Student: Two sequences to start from. The target is a WG repeat-containing protein from Anaerotignum sp., possibly just one domain of it: MGYQGIYRYYDKNGEISRETYELQSGFSEGLSAVLDKETGKYGYADEKGNMVISPTFDYAERFQDGYAVVKQIIPNENGIRTVKVGVIKNPLMR
The binder is a nanobody, numbered straight along the chain shown rather than by an antibody scheme: QVQLVESGGGSVQAGGSLRLSCAASGSTDFILVMGWFRQAPGKEREGVAALRPGAGYPYYADSVKGRFTVSLDNAKNTVYLQMNSLKPEDTALYYCAASENNPRDPLSVDNYDYWGQGTQVTVSA

In silico complex, binder last:
């Protein structure tokens, strides 16, 4: 189950700001992909609203079996865009 | 280059259902959002539903929430729009669209790079 357009985030003053980040995948294994609406990048937040993985990825899947597939689009290096595909380990798991 | 091909349009009576399909081909690795838009005669093109592949939750215009469902088959690079409980005001040319960015508003026409030719949906009273 995921939320769209609603997630509680805290700014540097401890006040709730829901306009900066948007919950995208619902929580799986303690983390949800969240979209930084200002940059268009995905990170991951825990159920308490802490950003555990900073918004870095252009594409993010939910965690499954301790891992999540992520992608980064690398702009115009030598005139060619590339897609870097990665698998990240859930930092909440040991 | 990305090509988008819609299908599934047609004529139905109010209360009926239709399922639209949009197959994406070409350089699809860079697509970060896909959406459905519609344009009725004399009106501006408007967002209907959108989906970010991967972790995204679907987005819907208020006028179609509970009646329309957007979904994606990643293996086929195909997005679908299931339209139930159709109303005469749903009559429009329906377009598939794709973007290489993660837009702040996935239902905004201005955020999309690629467009299909459109498929007509006509709902009679």
């Amino acid at each position: 189950m995921g939320y769209q357009g609603i997630y509680r985030y805290y700014d540097k003053n401890g006040e709730i700001s829901r306009e900066t980040y948007e919950l995208q995948s619902g929580f799986s294994e303690g983390l949800s992909a969240v979209l930084d609406k200002e940059t268009g990048k995905y990170g991951y937040a825990d159920e308490k609203g802490n950003m555990v993985i900073s918004p870095t990825f252009d594409y993010a899947e939910r965690f499954q079996d301790g891992y999540a597939v992520v992608k980064q689009i690398i702009p115009n290096e030598n005139g060619i865009r590339t897609v870097k595909v990665g698998v990240i380990k859930n930092p909440l798991m040991r | 280059q990305v090509q988008l091909v819609e299908s599934g349009g047609g004529s139905v009576q109010a209360g009926g259902s239709l399922r639209l399909s949009c197959a994406a081909s070409g350089s699809t690795d860079f697509i970060l959002v896909m959406g459905w838009f519609r344009q009725a005669p004399g009106k501006e093109r408007e967002g209907v539903a959108a989906l970010r592949p991967g972790a995204g939750y679907p987005y819907y215009a208020d006028s179609v929430k509970g009646r329309f469902t957007v979904s994606l088959d990643n293996a086929k690079n195909t997005v679908y729009l299931q339209m139930n409980s159709l109303k005469p005001e749903d009559t429009a040319l329906y377009y598939c669209a794709a973007s290489e960015n993660n837009p702040r508003d996935p239902l905004s026409v201005d955020n999309y790079d690629y467009w299909g030719q459109g498929t007509q949906v006509t709902v009679s009273a």
Where do they meet?

Tutor: In the model, all three binding loops (CDRs) of the nanobody take part. In CDR1, F30 and L32 lie on a nonpolar patch around the target's I73 and V83. CDR2 runs along the target's E22 to S25 and reaches Y59 to E61. In CDR3, E100 forms a salt bridge with the target's R81, N102 sits by L35 and G40, and R104 lies near both K37 and E38. So the site mixes greasy patches, charges and exposed backbone. Both the structures and the verdicts we discuss are computed; no affinity has been measured.

Student: Take the mutant N102→I. In the starting design, N102 rests against the target's L35 and G40, and its side chain hydrogen-bonds to the backbone of G40 and D58. What does isoleucine do?

Tutor: It brings a large predicted loss, so the starting design remains the best design so far. The model settles on no reliable placement for I102, so there are no new contacts to read. A likely reason is that isoleucine's nonpolar side chain can't replace asparagine's hydrogen bonds.

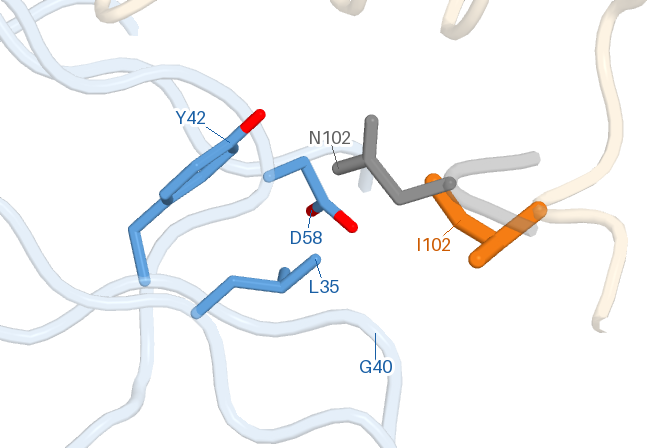
N102→I near the target's L35, G40, Y42 and D58, with the old side chain in gray, the new one in orange and the target's residues in blue. Each close-up shows one of several predicted models, with close polar atoms joined by dashes; a bond that most other predictions lack is treated as absent in the text.

Student: What about N102→W, at the same position and with the same contacts at stake?

Tutor: This mutant is predicted to bind more weakly, and it isn't carried forward. W102 still rests against the target's L35 and G40, but the hydrogen bonds to G40 and D58 are gone. The binder also shifts: R52, P53 and A55 gain contacts with the target's Y42, Y59 and L23, while L32 loses D58, Y57 loses G2 and Y59 loses its hydrogen bond to E22. Tryptophan's bulk probably forces some of that movement.

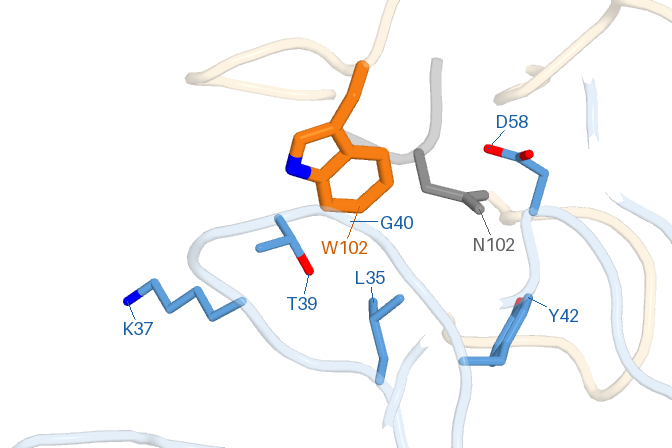
N102→W with the target's L35, K37, T39, G40, Y42 and D58.

Student: Next, G54→V + Y57→N + P58→Q, all in CDR2. G54 only grazes the target's Y59, A60 and E61, and P58 grazes Q4. Y57 rests against G2 and pairs backbone to backbone with Q24. Does the trio help?

Tutor: It is computed to be unfavorable, and the starting design stays in front. V54 now sits against the target's Y59 and E61. N57 touches Q24 and hydrogen-bonds to it and to the backbone of L23, while Q58 finds no steady partner. Elsewhere, A55 loses its backbone pairing with the target's A60, and L32 loses D58. Those losses may outweigh the new contacts, but the trio can't show which mutation is to blame.

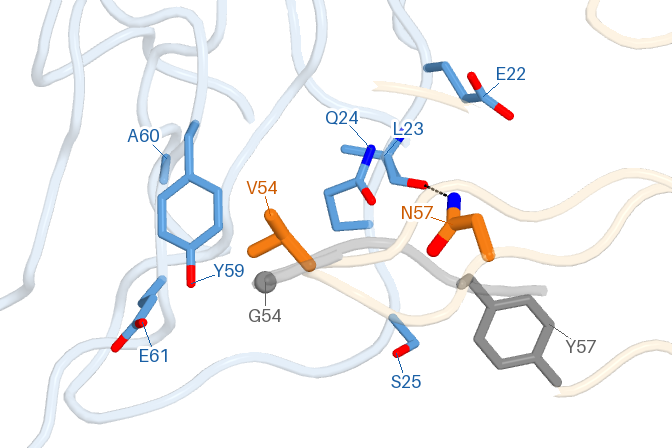
G54→V and Y57→N with the target's E22, L23, Q24, S25, Y59, A60 and E61.

Student: Now Y59→H. The binder's Y59 lies against the target's Q4 and E22 and hydrogen-bonds to E22 and Q24. Can histidine stand in?

Tutor: By the model, it is about as likely to bind as before, so there's no reason to replace the best design so far. H59 keeps the hydrogen bond to the target's E22 but loses the other contacts, and the backbone of A55 picks up a bond to S25. Histidine is also polar and aromatic, which may be why the swap is tolerated.

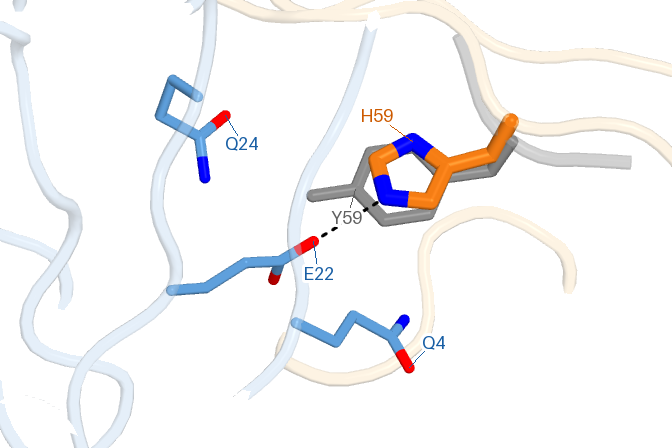
Y59→H with the target's Q4, E22 and Q24.

Student: And F30→L in CDR1? The phenylalanine covers the target's I73, R81, T82 and V83.

Tutor: No real change is predicted, and the mutation isn't kept. L30 still rests against the target's I73 and V83 but leaves R81 and T82. In CDR2, A55 gains a backbone bond to S25, and Y57 touches S25. Leucine is smaller but still nonpolar, which presumably suits I73 and V83 well enough.

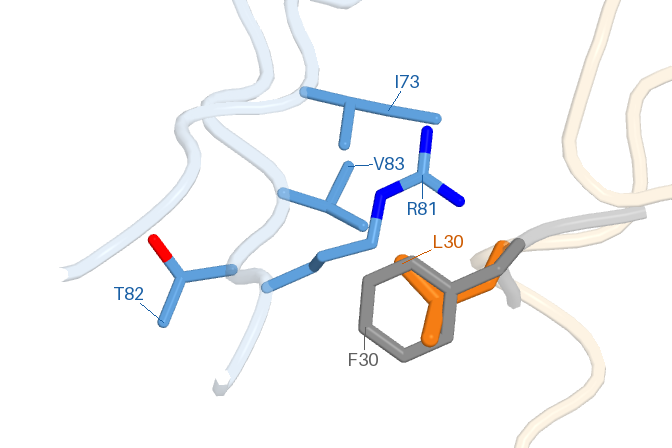
F30→L with the target's I73, R81, T82 and V83.

Student: Then consider F30→N + L32→N + Y57→T. F30 has the contacts we just covered, L32 rests against the target's D58 and I73, and Y57 touches G2 and pairs with Q24 through the backbone.

Tutor: The triple mutant is much less likely to bind, by the model, and is set aside. None of the three new residues has a dependable modelled position. Two polar asparagines facing a nonpolar patch look like a poor match, though the threonine could also contribute to the loss.

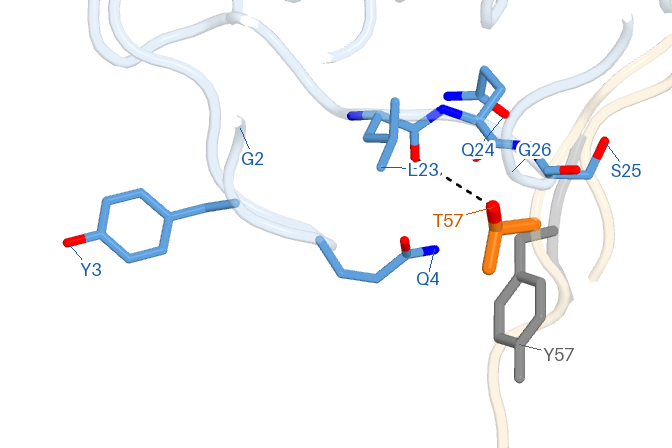
Y57→T with the target's G2, Y3, Q4, L23, Q24, S25 and G26.

Student: How about P53→M? P53 makes only light contact with the target's Y59.

Tutor: Here there is a predicted gain, and P53→M is carried forward as part of the best design so far. M53 now lies firmly against the target's Y59, while Y57 gives up its contact with G2. The likely benefit is simply a longer side chain that covers more of the tyrosine.

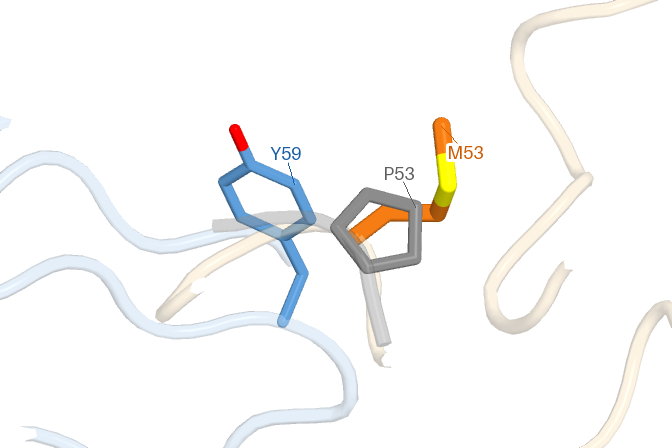
P53→M beside the target's Y59.

Student: Building on that, take F30→I + A55→T + P58→T. F30 still covers I73, R81, T82 and V83 on the target. A55 touches Q24 and pairs with A60 through the backbone, and P58 has no steady contact.

Tutor: This mutant is predicted to bind more tightly, so all three mutations join M53 in the best design so far. T55 touches the target's Q24 and Y42, hydrogen-bonds to Q24, bonds to S25 through its backbone and keeps the pairing with A60. N102 also gains a hydrogen bond to Y42. I30 touches I73 and V83 only lightly, and T58 touches nothing steadily. Threonine's small polar side chain at 55 is a plausible source of the gain, but the three mutations came together, so that isn't proven.

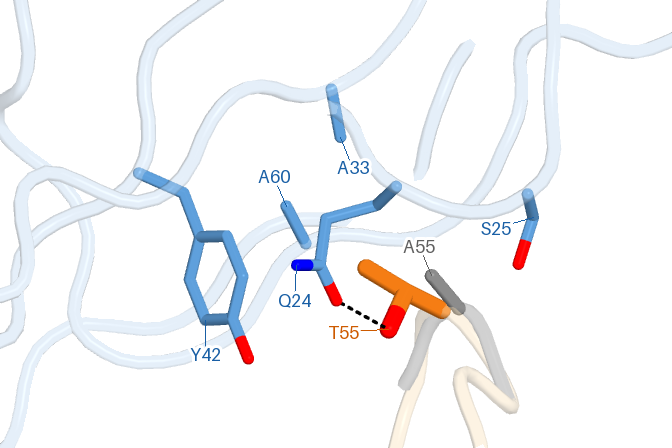
A55→T with the target's Q24, S25, A33, Y42 and A60.

Student: From there, D29→R + G54→Y + Y57→M. D29 lies lightly against the target's K71 and V83, G54 grazes Y59, A60 and E61, and Y57 now rests against E22 and Q24.

Tutor: A large predicted loss, so nothing is carried forward. The model gives no trustworthy position for any of the three. Arginine in place of D29 would put positive charge near the target's K71, which may hurt, but the other two mutations are equally open to suspicion.

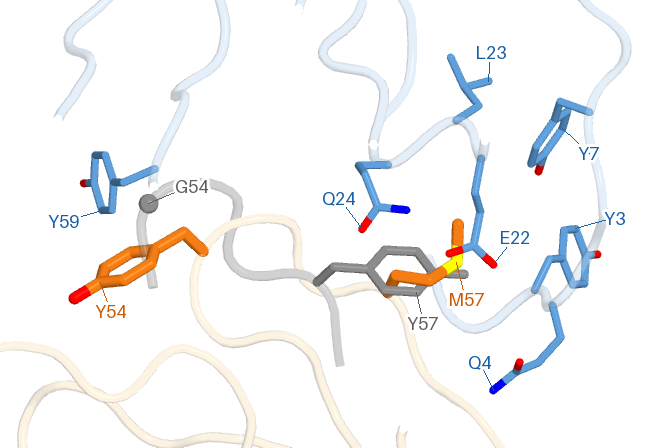
G54→Y and Y57→M with the target's Y3, Q4, Y7, E22, L23, Q24 and Y59.

Student: What of R52→L + T55→F + Y59→R? R52 forms a salt bridge with the target's E22 and touches L35. T55 has its contacts with Q24, Y42, S25 and A60, and Y59 touches and hydrogen-bonds to E22.

Tutor: The combination is computed to be strongly unfavorable, and the best design so far stands. L52 moves to the target's Y21, F55 to G26, A33 and R62 while keeping the A60 pairing, and R59 ends up near the positively charged K37. The binder shifts, and although Y57 and P103 gain contacts, N102 loses Y42. Losing the salt bridge and setting like charges side by side both look costly, but their shares can't be separated.

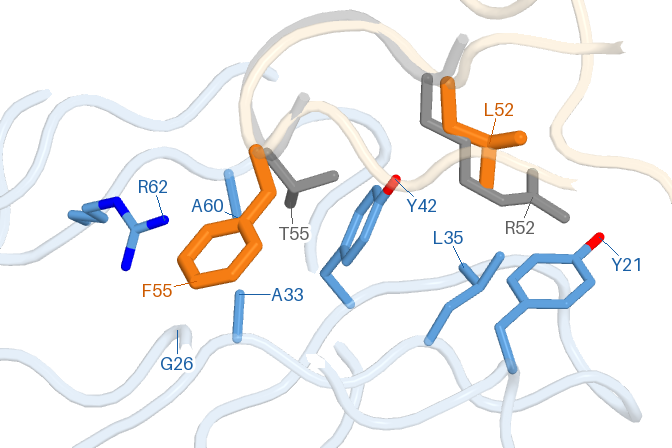
R52→L and T55→F with the target's Y21, G26, A33, L35, Y42, A60 and R62.

Student: Back to CDR1 with I30→L. The isoleucine has only light contact with the target's I73 and V83.

Tutor: The prediction barely moves, so I30 stays. L30 rests more firmly on the target's I73 and V83 and also reaches R81, yet the extra contact brings no clear benefit. One nonpolar side chain seems to serve about as well as another here.

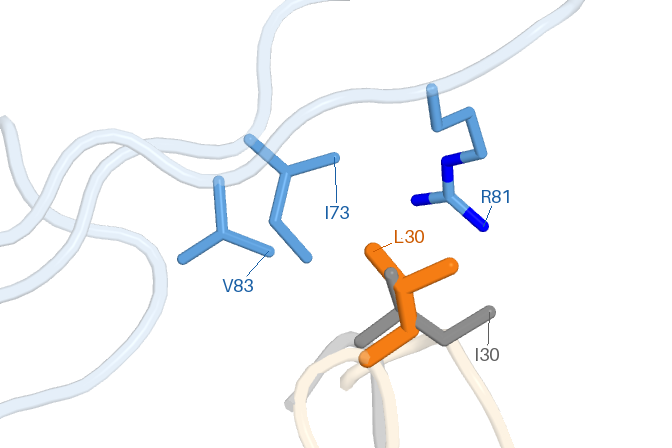
I30→L with the target's I73, R81 and V83.

Student: And T55→M + Y57→L + N102→V? That touches three contact residues: T55 with its bonds around Q24, S25 and A60, Y57 against E22 and Q24, and N102, which bonds to Y42 and the backbone of G40 and D58.

Tutor: It is much less likely to bind, by the model, and is dropped. None of the new side chains is placed reliably. All three replacements are nonpolar, so lost hydrogen bonding is a fair suspect, particularly at 102, where isoleucine and tryptophan also did badly.

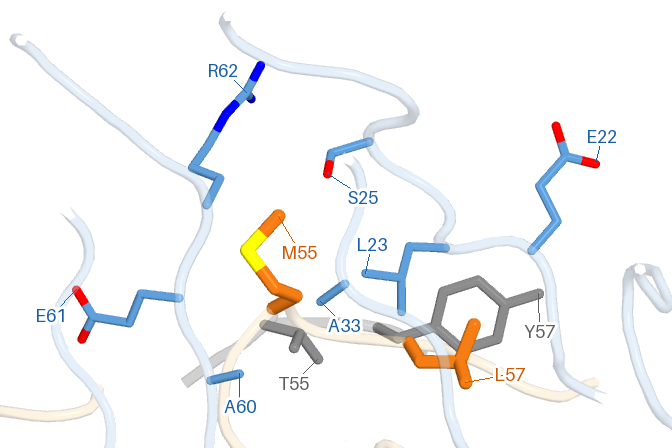
T55→M and Y57→L with the target's E22, L23, S25, A33, A60, E61 and R62.

Student: Try M53→R + T55→G + T58→P. M53 lies on the target's Y59, T55 holds the contacts we've listed, and T58 has no steady contact.

Tutor: This one is predicted to bind far more weakly, and the best design so far is unchanged. R53 and G55 have only slight contact with the target's Y59 and Q24, and P58 has none. G56 gains a backbone pairing with Q24, but Y57 comes away from E22 and Q24, and Y59 from E22. Glycine has no side chain to replace what threonine does, which may matter, but the mutations aren't separated.

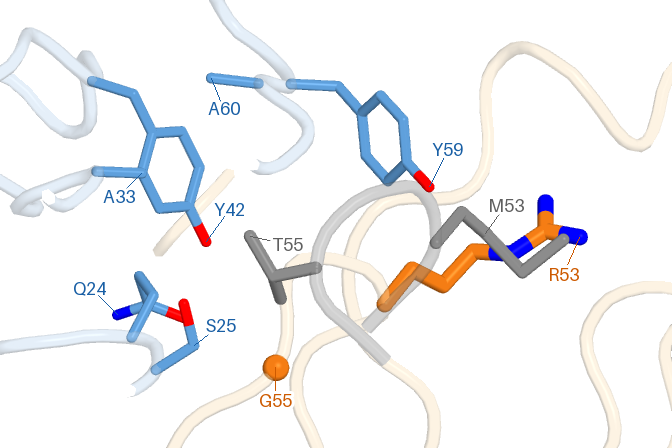
M53→R and T55→G with the target's Q24, S25, A33, Y42, Y59 and A60.

Student: Now L32→F + Y59→A + N101→F. L32 rests against the target's D58 and I73, Y59 touches and hydrogen-bonds to E22, and N101 only grazes R81.

Tutor: Again a large predicted loss, and again nothing is kept. F32 holds D58 and I73 and adds the target's Y59, while F101 makes slight contact with I73 and R81. A59 touches nothing steadily. There are knock-on losses too: R52 leaves L35, T55 loses its hydrogen bond to Q24, and N102 leaves G40. Alanine's inability to keep the bond to E22 may be part of it, but the bulky phenylalanines could be as well.

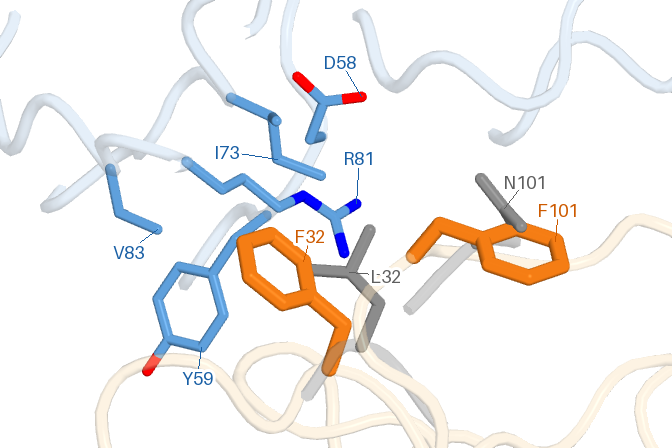
L32→F and N101→F with the target's D58, Y59, I73, R81 and V83.

Student: What about Y57→F on its own? Y57 rests against the target's E22 and Q24.

Tutor: It comes out level with the best design so far, which keeps its tyrosine. F57 holds the target's E22 and Q24 and adds S25. The aromatic ring remains and only the hydroxyl goes, so that hydroxyl is probably not essential here.

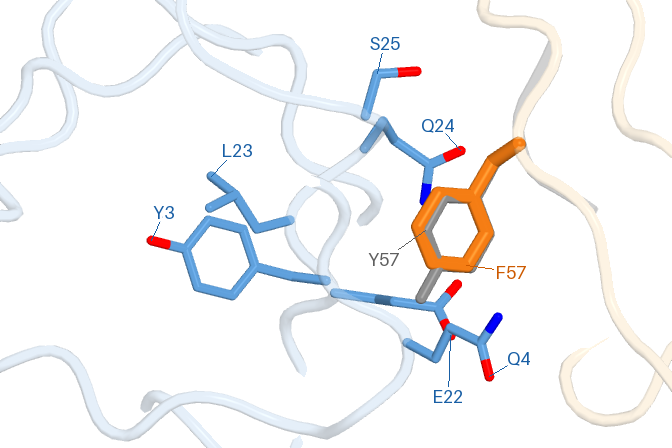
Y57→F with the target's Y3, Q4, E22, L23, Q24 and S25.

Student: N102→F, then. N102 touches the target's L35, G40 and Y42, and hydrogen-bonds to Y42 and to the backbone of G40 and D58.

Tutor: It is computed to be highly unfavorable, so N102 stays. The model can't place F102 dependably. Phenylalanine has no polar group in its side chain to take over asparagine's hydrogen bonds, the same likely problem as with isoleucine.

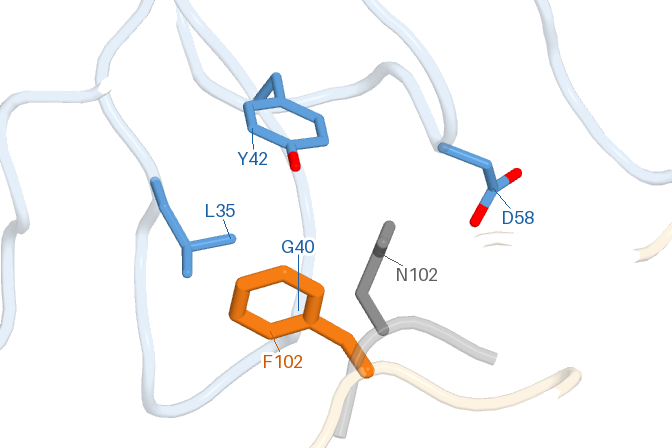
N102→F with the target's L35, G40, Y42 and D58.

Student: And M53→R alone, with M53 lying on the target's Y59?

Tutor: The mutant is predicted to bind about equally well, so methionine is retained. R53 also lies against the target's Y59. Both side chains are long enough to cover the tyrosine, which may matter more than charge. It also suggests that the heavy loss with T55→G and T58→P doesn't come from M53→R by itself.

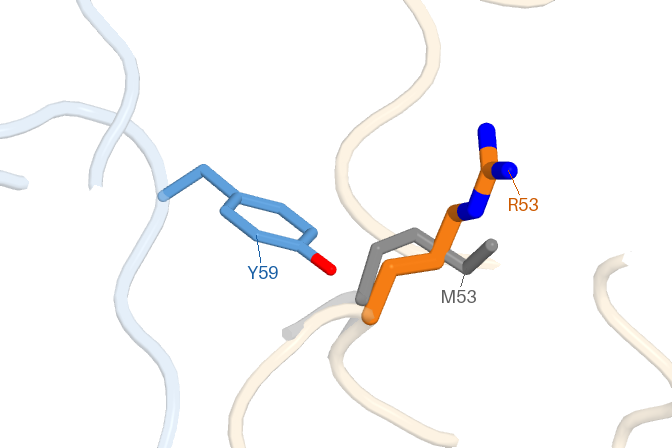
M53→R beside the target's Y59.

Student: Consider T55→F by itself. T55 touches the target's Q24 and Y42, hydrogen-bonds to Q24, and uses its backbone to reach S25 and A60.

Tutor: The model expects a severe loss of binding, and T55 remains. F55 touches more of the target: Q24, S25, A33, Y42, A60, E61 and R62. But the side chain's hydrogen bond to Q24 is gone, and N102 loses its bond to Y42. Those polar losses probably outweigh the added contact. This mutation could also account for much of the loss seen alongside R52→L and Y59→R.

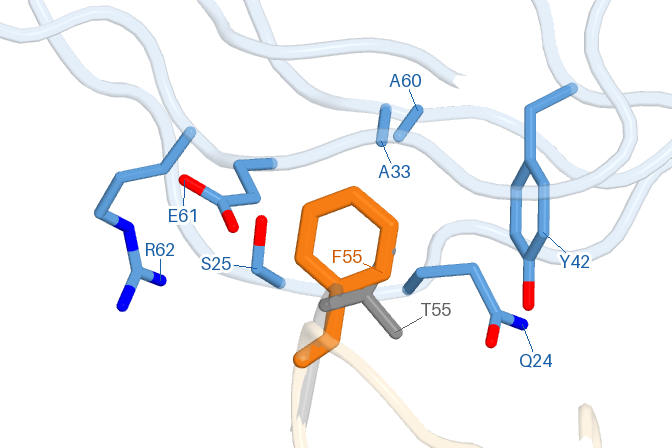
T55→F with the target's Q24, S25, A33, Y42, A60, E61 and R62.

Student: Then L32→R + G54→L + Y59→F. L32 rests against the target's D58 and I73, G54 grazes Y59, A60 and E61, and Y59 touches and hydrogen-bonds to E22.

Tutor: A steep predicted drop, and the best design so far is unchanged. No replacement has a position worth reading. Arginine may suit the nonpolar I73 poorly, and phenylalanine can't make tyrosine's hydrogen bond, but the trio doesn't say which matters most.

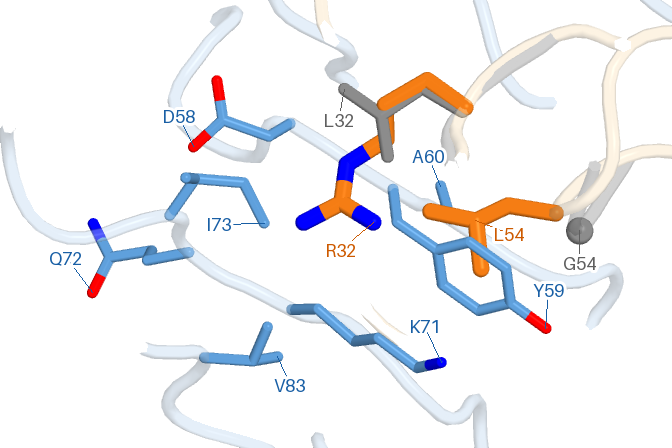
L32→R and G54→L, laid onto the earlier design's pose, with the target's D58, Y59, A60, K71, Q72, I73 and V83.

Student: So which design comes out on top overall?

Tutor: The one carrying F30→I + P53→M + A55→T + P58→T, which is predicted to bind far more tightly than the starting design: QVQLVESGGGSVQAGGSLRLSCAASGSTDIILVMGWFRQAPGKEREGVAALRMGTGYTYYADSVKGRFTVSLDNAKNTVYLQMNSLKPEDTALYYCAASENNPRDPLSVDNYDYWGQGTQVTVSA

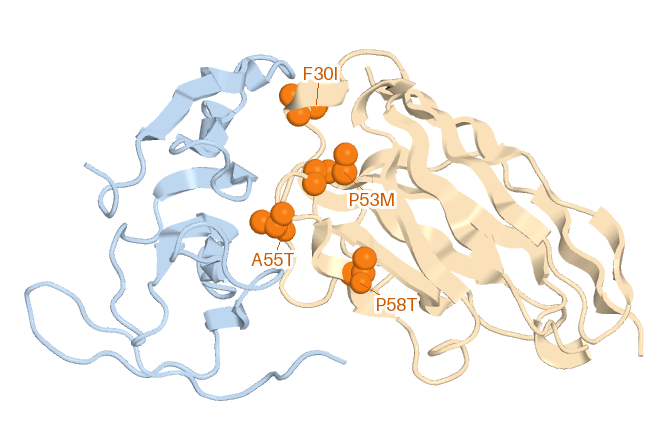
The whole final complex, with the target in pale blue, the binder in pale orange, and the side chains that differ from the start shown as orange spheres.

Student: What does this target want from a binder, then?

Tutor: The predictions favor asparagine at 102 most clearly. Isoleucine, tryptophan and phenylalanine each lose there on their own, so a small polar side chain that bonds to the backbone of the target's G40 and D58 is worth protecting. At 55, they favor threonine, small and polar, beside the target's Q24 and Y42. Phenylalanine alone is a heavy loss there, while methionine and glycine fail only in company.

At 53, a long side chain over the target's Y59 is favored, and methionine and arginine do about equally well. At 30, phenylalanine, leucine and isoleucine all seem acceptable near I73 and V83; asparagine appears only in a losing trio. L32 covers the same patch, and every mutant that changes it loses, though always with other mutations present.

At 57, the ring seems to be what counts, since phenylalanine matches tyrosine. At 59, histidine is tolerated in the starting design, which points to a side chain that can hydrogen-bond to the target's E22; arginine, alanine and phenylalanine were tried only in losing combinations. R52 and E100 pair with the target's E22 and R81, so keeping those charges is sensible, though R52 was never changed alone and E100 never at all.

What to avoid, then, is trading a well-placed polar group for grease or bulk. As F55 shows, touching more of the target isn't the same as a better predicted fit.